# Fitting a minibinder to the helical face of a cupin domain protein

A phenylalanine sits at the heart of this site, on a helix lined with valines, a methionine and a leucine, with polar loops nearby. The target is a cupin type-2 domain-containing protein from the Bacteroidota/Chlorobiota group, and the binder is a helical minibinder of 90 residues. All structures and binding outcomes here are computational predictions, not assay results.

Target sequence: MKIAYPHTITNSEGEKIIFHGVQKEPDGDRVLVENFVTPGHGPVMHTHFLQDESLTVVKGKIAYIVQGQEAQYAGEGETIVFKRGVPHRFWNAGPDILNCIGWIKPANTIVFFLSAIYEAQNKSGKAQPETFDGAYLLTRYAQEYDLPGIPTFVKKTVMPFTYKVGLMLGKYKHFKDAPEPVIR

Starting binder: MTEEERRLLRALAVLASAFSPSGDDAKEIAKEIIEAFLNNPDGARELLRDFREQGVDLKSVIEQAKEFAEDRGLDGYSDYWRLLRRLFDR

Predicted complex (target, then binder):
């Protein structure tokens, strides 16, 4: 999948990401990111199995939880690193727009995956993405990304069923250029 | 399709629709799934075979669909189930 940088995405939940570009590095490409998050908003608990993520607060106050730990906070100039395999979430804990810069490394499929998730949220108008798109993304890319808040039987049975029905219905023409998932 | 296969497809359609973003979307999704199976019954059978080969416990899926509807107090589960039964029941 070819992407022209900067690449900007927005969702229905008050989040905006600008992907500024990709830096080549010896141990994997680094995607440079910037986000803008409205008060109280942020992604649900999620896991990146095959990449690390870092955010540095440019303006505002971030709250974050690593699964199994208490909520923590960071302010302007402070940097947070979310290591691969560790479920985490963050949200804007302040009254103003939260602005962070950061990186995700290696890039893998993340620019496509987040772009597709945001578009599916725009289709539904809610935090929960449109049903067939969500099933496609969370089934096909399950070795890279996980949402631990989704019950196991939904992820193992209902979502793969929905994905296969979507294939029968021809729902995924807009994914014709989707990258191959990275396999662990 | 056997009666059990039709019941399993209905349960999966109900579960998929129950995890949609809204109740109106849930009805449309269930309708779409039913129409897909009516228009492609061989595809529906192939899908069920794939799930059986993966070791999916289809009886557990049916029970979880029933529990989901009962826990939510959904008379709508009963309505969706009757609609699905009429479309697939012989």
């Amino acid at each position: 999948m070819k992407i022209a940088y900067p690449h900007t995405i927005t969702n229905s939940e008050g989040e905006k990401i600008i992907f500024h570009g990709v830096q080549k590095e010896p141990d994997g490409d680094r995607v440079l990111v910037e986000n803008f998050v409205t008060p109280g908003h942020g992604p649900v608990m999620h896991t990146h199995f095959l990449q690390d993520e870092s955010l540095t607060v440019v303006k505002g106050k971030i709250a974050y939880i690593v699964q199994g730990q208490e909520a923590q906070y960071a302010g302007e100039g402070e940097t947070i690193v979310f290591k691969r395999g560790v479920p985490h979430r963050f949200w804007n804990a302040g009254p103003d727009i939260l602005n962070c810069i950061g990186w995700i490394k290696p890039a893998n499929t993340i620019v496509f995956f987040l772009s597709a998730i945001y578009e599916a949220q725009n289709k539904s108008g809610k935090a929960q993405p449109e049903t067939f798109d969500g099933a496609y993304l969370l089934t096909r890319y399950a070795q890279e990304y996980d949402l631990p808040g989704i019950p196991t039987f939904v992820k193992k049975t209902v979502m793969p069923f929905t994905y296969k029905v979507g294939l029968m219905l021809g729902k995924y023409k807009h994914f014709k250029d989707a990258p191959e998932p990275v396999i662990r | 399709m056997t009666e059990e296969e039709r019941r399993l497809l209905r349960a999966l359609a109900v579960l998929a629709s129950a995890f949609s973003p809204s109740g109106d979307d849930a009805k449309e999704i269930a309708k779409e799934i039913i129409e897909a199976f009516l228009n492609n019954p061989d595809g529906a059978r192939e899908l069920l075979r794939d799930f059986r080969e993966q070791g999916v416990d289809l009886k557990s899926v049916i029970e979880q669909a029933k529990e989901f509807a009962e826990d939510r107090g959904l008379d709508g589960y009963s309505d969706y189930w009757r609609l699905l039964r009429r479309l697939f029941d012989r």

That phenylalanine is the target's Phe161. In the starting model, it was surrounded by the binder's Leu12, Ala16, Ile33, Phe37, Leu47 and Phe51. Each design below made a few changes to the parent sequence, meaning the best binder up to that point, and was compared with it.

## The hydrophobic face and its neighbouring loops

Phe19Leu + Phe37Leu + Asn40Met was predicted to help binding greatly. At the end of binder helix 1, Leu19 kept the backbone hydrogen bond to the target's Gln128 and the contact with Val154, while trading Phe153 for Val158. On helix 2, Leu37 stayed against Phe161 but let go of Val165 and Met168. Met40, in the following loop, touched Met168 as asparagine had.

Elsewhere, the binder's Ala16, Ile33 and Val56 picked up the target's Thr162, Phe132 and Thr157, respectively. Smaller leucines may have let the two surfaces settle together, although no single change can take the credit. This became the parent sequence.

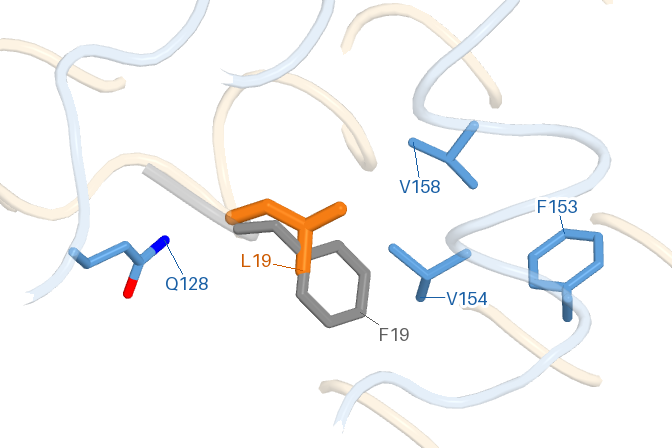
Phe19Leu beside the target's Gln128, Phe153, Val154 and Val158, with the old side chain in gray, the new one in orange and target residues in blue. Only one of the repeated predictions is pictured each time, with dashes for its possible hydrogen bonds; the description keeps to bonds found in a majority of the models.

The Pro21Glu + Met40Phe design was compared with its parent, and its predicted binding was judged far worse. Pro21, in the loop after helix 1, had rested on the target's Ser124 and made a backbone hydrogen bond to Lys126, while Met40 had lain against Met168. The new model gave no dependable binding arrangement. Proline restricts the backbone, so replacing it may have loosened the loop.

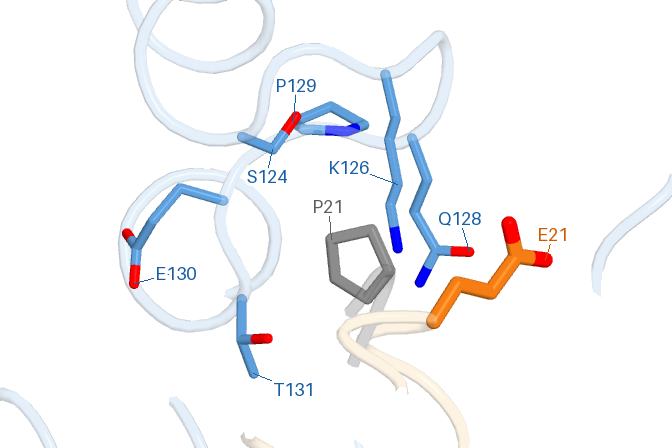
Pro21Glu near the target's Ser124, Lys126 and Gln128.

Pro21Gln + Val61Trp seemed to diminish modelled affinity sharply. The binder could not be placed with confidence. A neutral replacement for Pro21 did not rescue matters, but it came with a bulky tryptophan on helix 4, where Val61 had no consistent target contact. Either a looser loop or crowding within the binder could have been responsible.

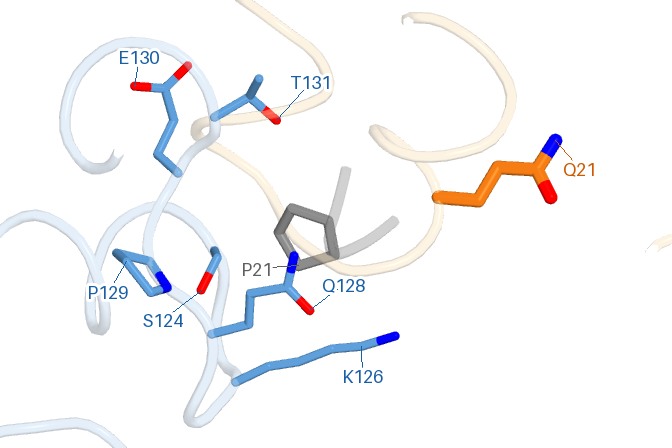
Pro21Gln laid onto the parent's pose, near the target's Ser124, Lys126 and Gln128.

## Helices 1 and 4 around the target's Phe153

In comparison to the parent sequence, the binder carrying Ile62Arg + Gln64Asn showed a gain in predicted affinity. Both positions are on helix 4. Neither isoleucine nor arginine at 62 touched the target consistently, and the shorter Asn64 lay against the target's Phe153 just as glutamine had. The contacts do not explain the gain. Both changes were carried forward.

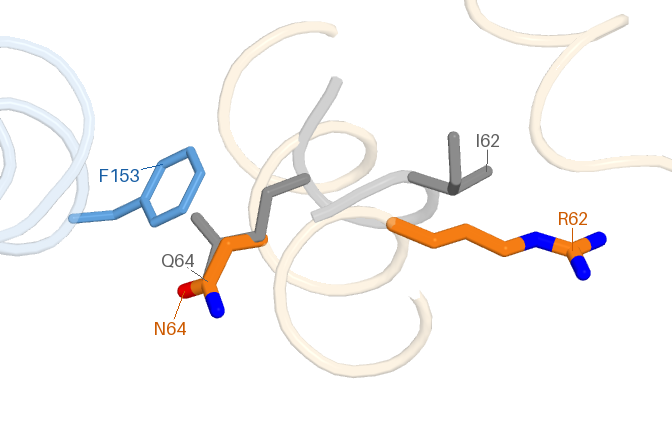
Gln64Asn and Ile62Arg, shown with the target's Phe153.

For Leu12Phe + Leu19Ala + Ala65Ile, the computed strength of binding shrank greatly. On helix 1, Phe12 reached beyond the target's Phe161 to Phe153, Thr157 and Val158. Ala19, however, lost leucine's packing on Val154 and Val158 and its backbone hydrogen bond to Gln128. Ile65 gave up alanine's faint contact with Phe153, and the binder's Ala16 came away from Phe161. The wider reach at 12 apparently could not offset these losses.

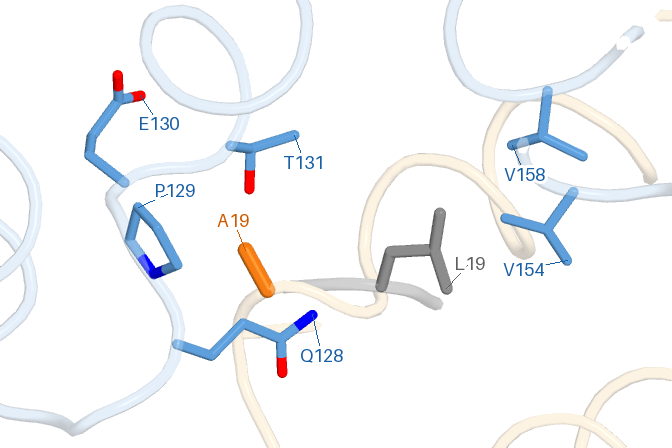
Leu19Ala near the target's Gln128, Thr131, Val154 and Val158.

Leu9Ile + Leu15Val + Leu37Glu was predicted to hinder binding severely. No reliable complex emerged. Leu9 had only grazed the target's Phe161, but Leu15 had covered Phe153 and Val158, and Leu37 had packed on Phe161. Valine has less reach than leucine, and glutamate is costly to bury against an aromatic ring, so both are plausible causes.

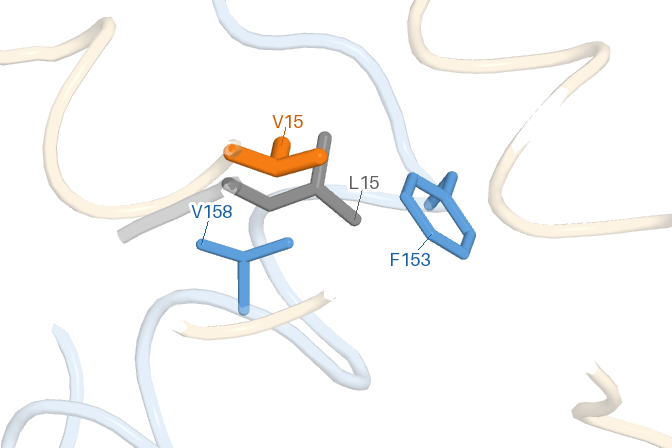
Leu15Val beside the target's Phe153 and Val158.

The Leu19Val + Asn64Phe + Arg72Ile design was judged far worse than its parent in predicted binding. Val19 only brushed the target's Gln128 and Val158, without the backbone hydrogen bond. Phe64 added Pro151 and Val154 to its Phe153 contact, but further along helix 4, Ile72 lost arginine's packing on Pro151 and its hydrogen bond to the Gly149 backbone. The binder's Leu15 also left Phe153, and Ala16 left Thr162. As with alanine, a shorter residue at 19 coincided with a looser fit for helix 1.

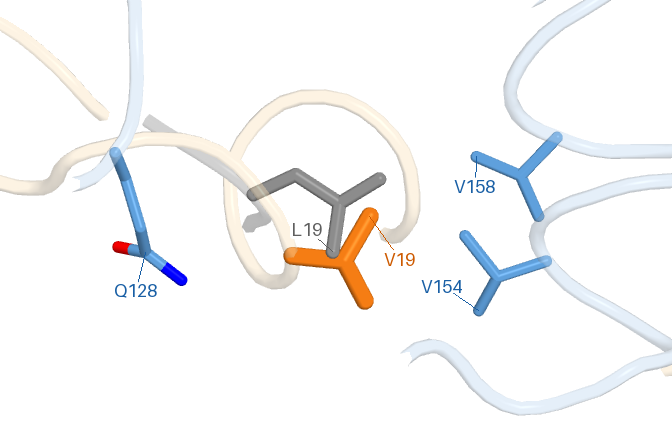
Leu19Val beside the target's Gln128, Val154 and Val158.

## From the polar rim to the central helix

Pro21Glu + Met40Asn seemed to cut expected affinity heavily. The parent's Pro21 had nestled against the target's Ser124, Lys126 and Gln128, and Met40 against Met168, but this design had no trustworthy placement. Asparagine at 40 had been compatible with the starting complex, which puts more suspicion on the loss of proline.

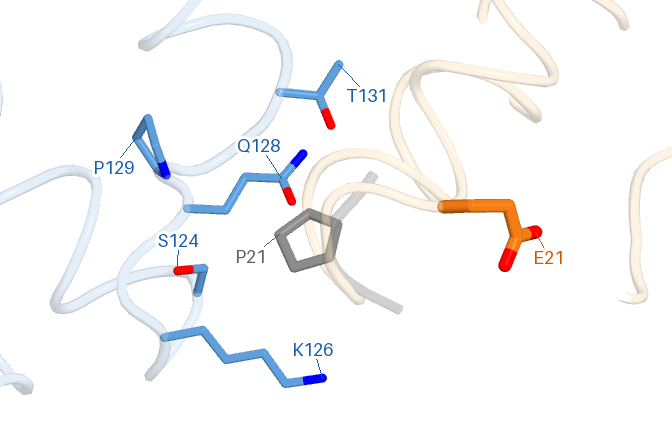
Pro21Glu laid onto the parent's pose, near the target's Ser124, Lys126 and Gln128.

Relative to the parent sequence, the binder with Leu15Phe + Asn64Asp showed a large loss of predicted affinity. Phe15 kept leucine's contacts with the target's Phe153 and Val158, and Asp64 stayed on Phe153. The binder's Phe51 replaced Val56 against Thr157, and Arg72 gained a hydrogen bond to Gln128. These shifts hardly explain the result, though a negative charge beside Phe153 may have been unfavourable.

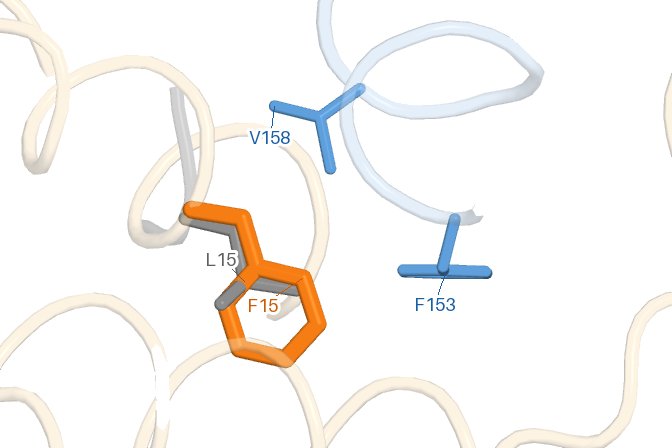
Leu15Phe beside the target's Phe153 and Val158.

With Ala13Lys + Leu19Val + Phe68His, modelled binding strength fell steeply. The binder's position became uncertain. Ala13 had lain at the fringe of the target's Phe161, and Phe68, on helix 4, had covered Pro151 and Val154. This design put charged or polar groups near those greasy surfaces and shortened residue 19 again, and any of these could have contributed.

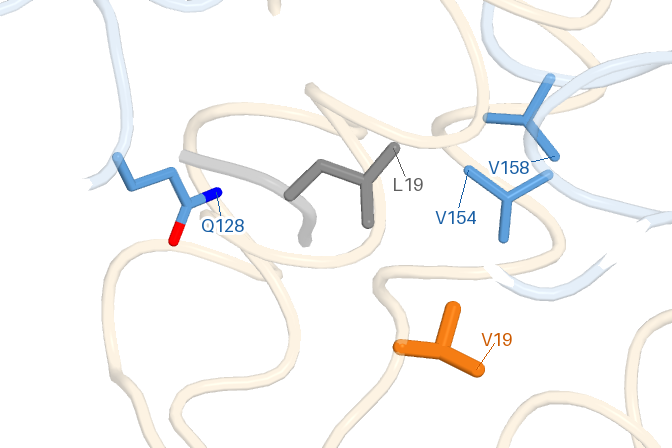
Leu19Val laid onto the parent's pose, beside the target's Gln128, Val154 and Val158.

Glu32Asp + Leu37Lys + Asp50Glu hindered predicted binding considerably. On helix 2, the shorter Asp32 lost glutamate's salt bridge to the target's Lys171 and scarcely reached Leu169. Lys37 no longer packed on Phe161, and neither did the binder's Ala16. On helix 3, Glu50 preserved the salt bridge to Lys164. The contacts therefore point to helix 2, where both charges tried at 37 seemed poor substitutes for a hydrophobic side chain.

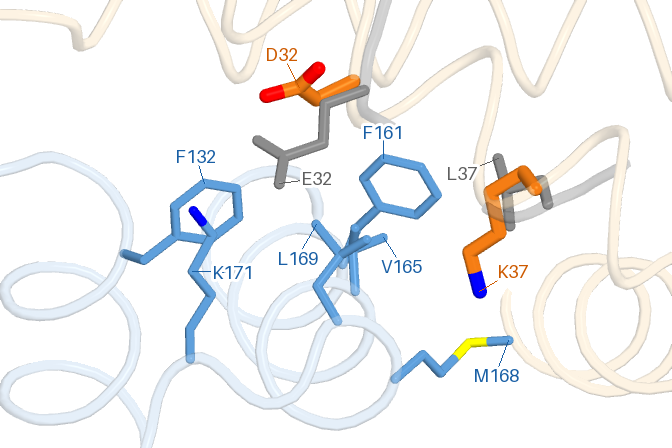
Glu32Asp and Leu37Lys facing the target's Phe161, Leu169 and Lys171.

The Ser20Leu + Pro21Thr + Ile29Leu design was weighed against its parent, and its computed binding was far worse. Ser20 had skimmed the target's Gln128 and Thr131, Pro21 had held the loop around Lys126, and Ile29, on helix 2, had packed on Phe132. The new model offered no convincing complex, so the effects could not be separated, though proline had once more been removed.

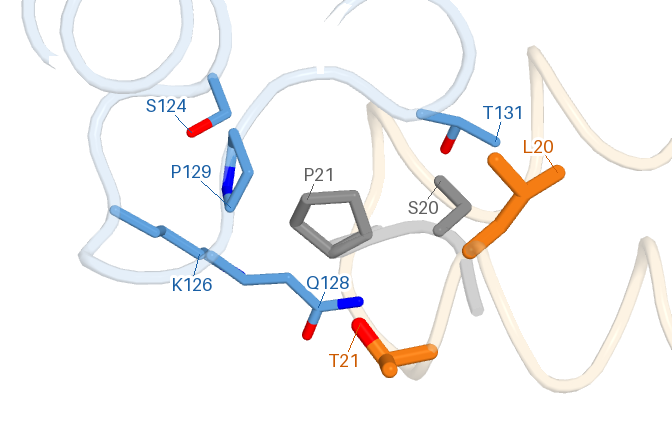
Pro21Thr and Ser20Leu laid onto the parent's pose, near the target's Ser124, Lys126, Gln128 and Thr131.

Leu15Phe + Ile29Leu + Met40Asn seemed to enhance predicted affinity. Phe15 now touched the target's Val154 as well as Phe153 and Val158. Leu29 stayed on Phe132, and the restored Asn40 stayed on Met168. The binder's Phe51 gained Thr157, while Ala16 lost Thr162 and Ile33 lost Phe132.

Broader coverage by the aromatic ring is a possible explanation, but Phe15 had fared badly alongside Asp64, so any benefit depends on context. Each of these changes had appeared in a losing design, which shows why a failed combination does not condemn all its members. This became the new parent sequence.

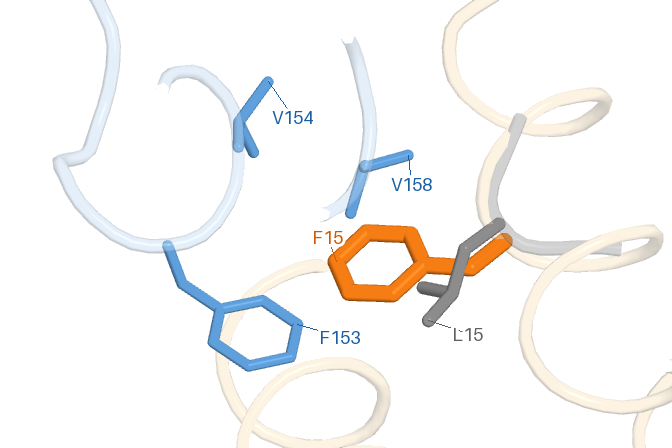
Leu15Phe beside the target's Phe153, Val154 and Val158.

## Close to the target's Phe161 and Gln128

Compared with the parent sequence, the binder carrying Ala16Leu + Phe51Met showed a large drop in expected affinity. Ala16 had sat directly against the target's Phe161, and Phe51, on helix 3, had covered Phe161 and Thr157. No secure arrangement was found for the new design. Leucine may have overfilled a tight space, while methionine removed a rigid aromatic surface.

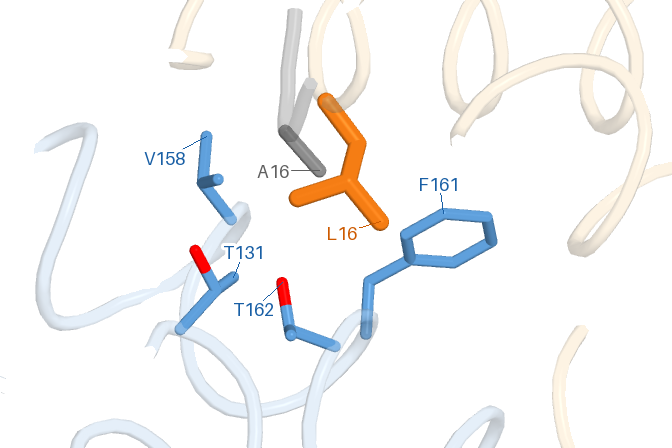
Ala16Leu among the target's Thr131, Val158, Phe161 and Thr162.

For Leu9Met + Ala16Tyr + Ala36Leu, the predicted strength of binding shrank sharply. Again, the model could not settle the binder on the target. Leu9 had been marginal, but the two alanines had packed against the target's Phe161 and Leu169, respectively. Enlarging them may have pushed the helices away from the surface, an interpretation that also fits Leu16.

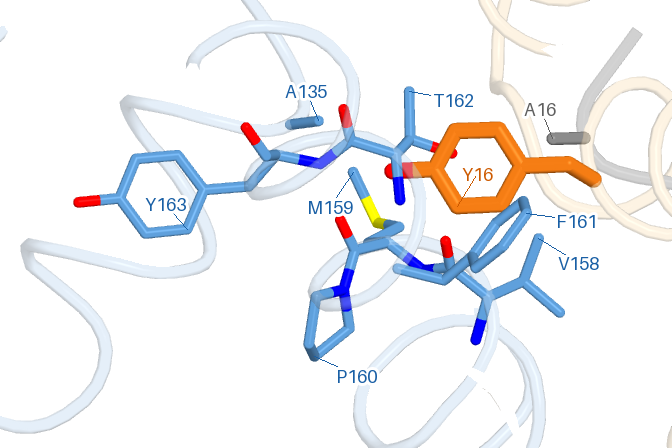
Ala16Tyr laid onto the parent's pose, near the target's Val158, Phe161 and Thr162.

Ser20Leu + Pro21Thr was predicted to hinder binding greatly. This time the contacts could be read. Leu20 went beyond serine's light touch, packing on the target's Thr131 and Thr162 and making a backbone hydrogen bond to Gln128. Thr21, though, lost proline's packing on Ser124 and its backbone hydrogen bond to Lys126, and only grazed Gln128. The losses at 21 probably outweighed the gains next door.

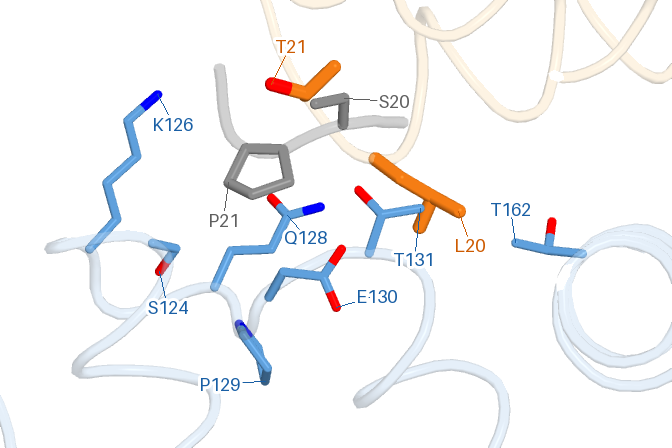
Ser20Leu and Pro21Thr near the target's Ser124, Lys126, Gln128, Thr131 and Thr162.

## The whole interface

The best design overall was the one that introduced Leu15Phe + Ile29Leu + Met40Asn. It differed from the start by Leu15Phe + Phe19Leu + Ile29Leu + Phe37Leu + Ile62Arg + Gln64Asn, with residue 40 back at asparagine. Its predicted binding was far better than the starting binder's, and its interface was modelled with confidence.

Final binder: MTEEERRLLRALAVFASALSPSGDDAKELAKEIIEALLNNPDGARELLRDFREQGVDLKSVRENAKEFAEDRGLDGYSDYWRLLRRLFDR

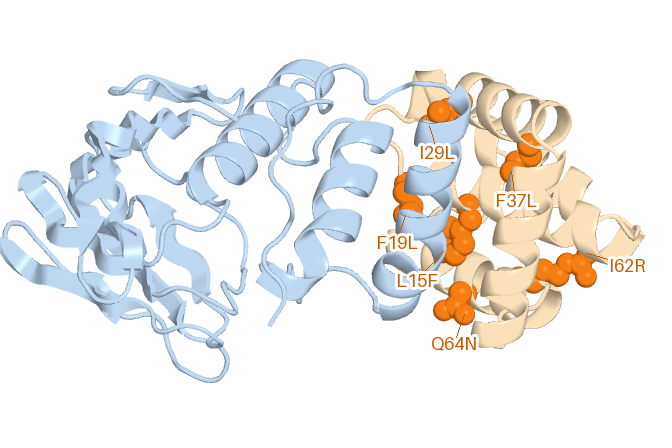
The final complex, with the target in pale blue, the binder in pale orange and side chains that differ from the start as orange spheres.

The predictions favor a closely fitted hydrophobic cover for the target's Phe161, supplied by the binder's Leu12, Ile33, Leu37, Leu47 and Phe51, with a small alanine at 16. Binder Phe15 and Leu19 suit the patch formed by the target's Phe153, Val154 and Val158, with a neutral Asn64 at its edge. Binder Leu29 covers the target's Phe132, and Ala36 lies close against Leu169.

At the rim, the models favor keeping the binder's Pro21 against the target's Ser124, Lys126 and Gln128. They also favor a glutamate at 32, long enough to reach the target's Lys171, and an acidic residue at 50 opposite Lys164.

Because changes came in groups, the cautions are inferences. The predictions argue against replacing Pro21, shortening Leu19, enlarging Ala16, or placing a charge at 37 and, less certainly, at 64. Extra contacts at one position did not make up for disturbing these anchors.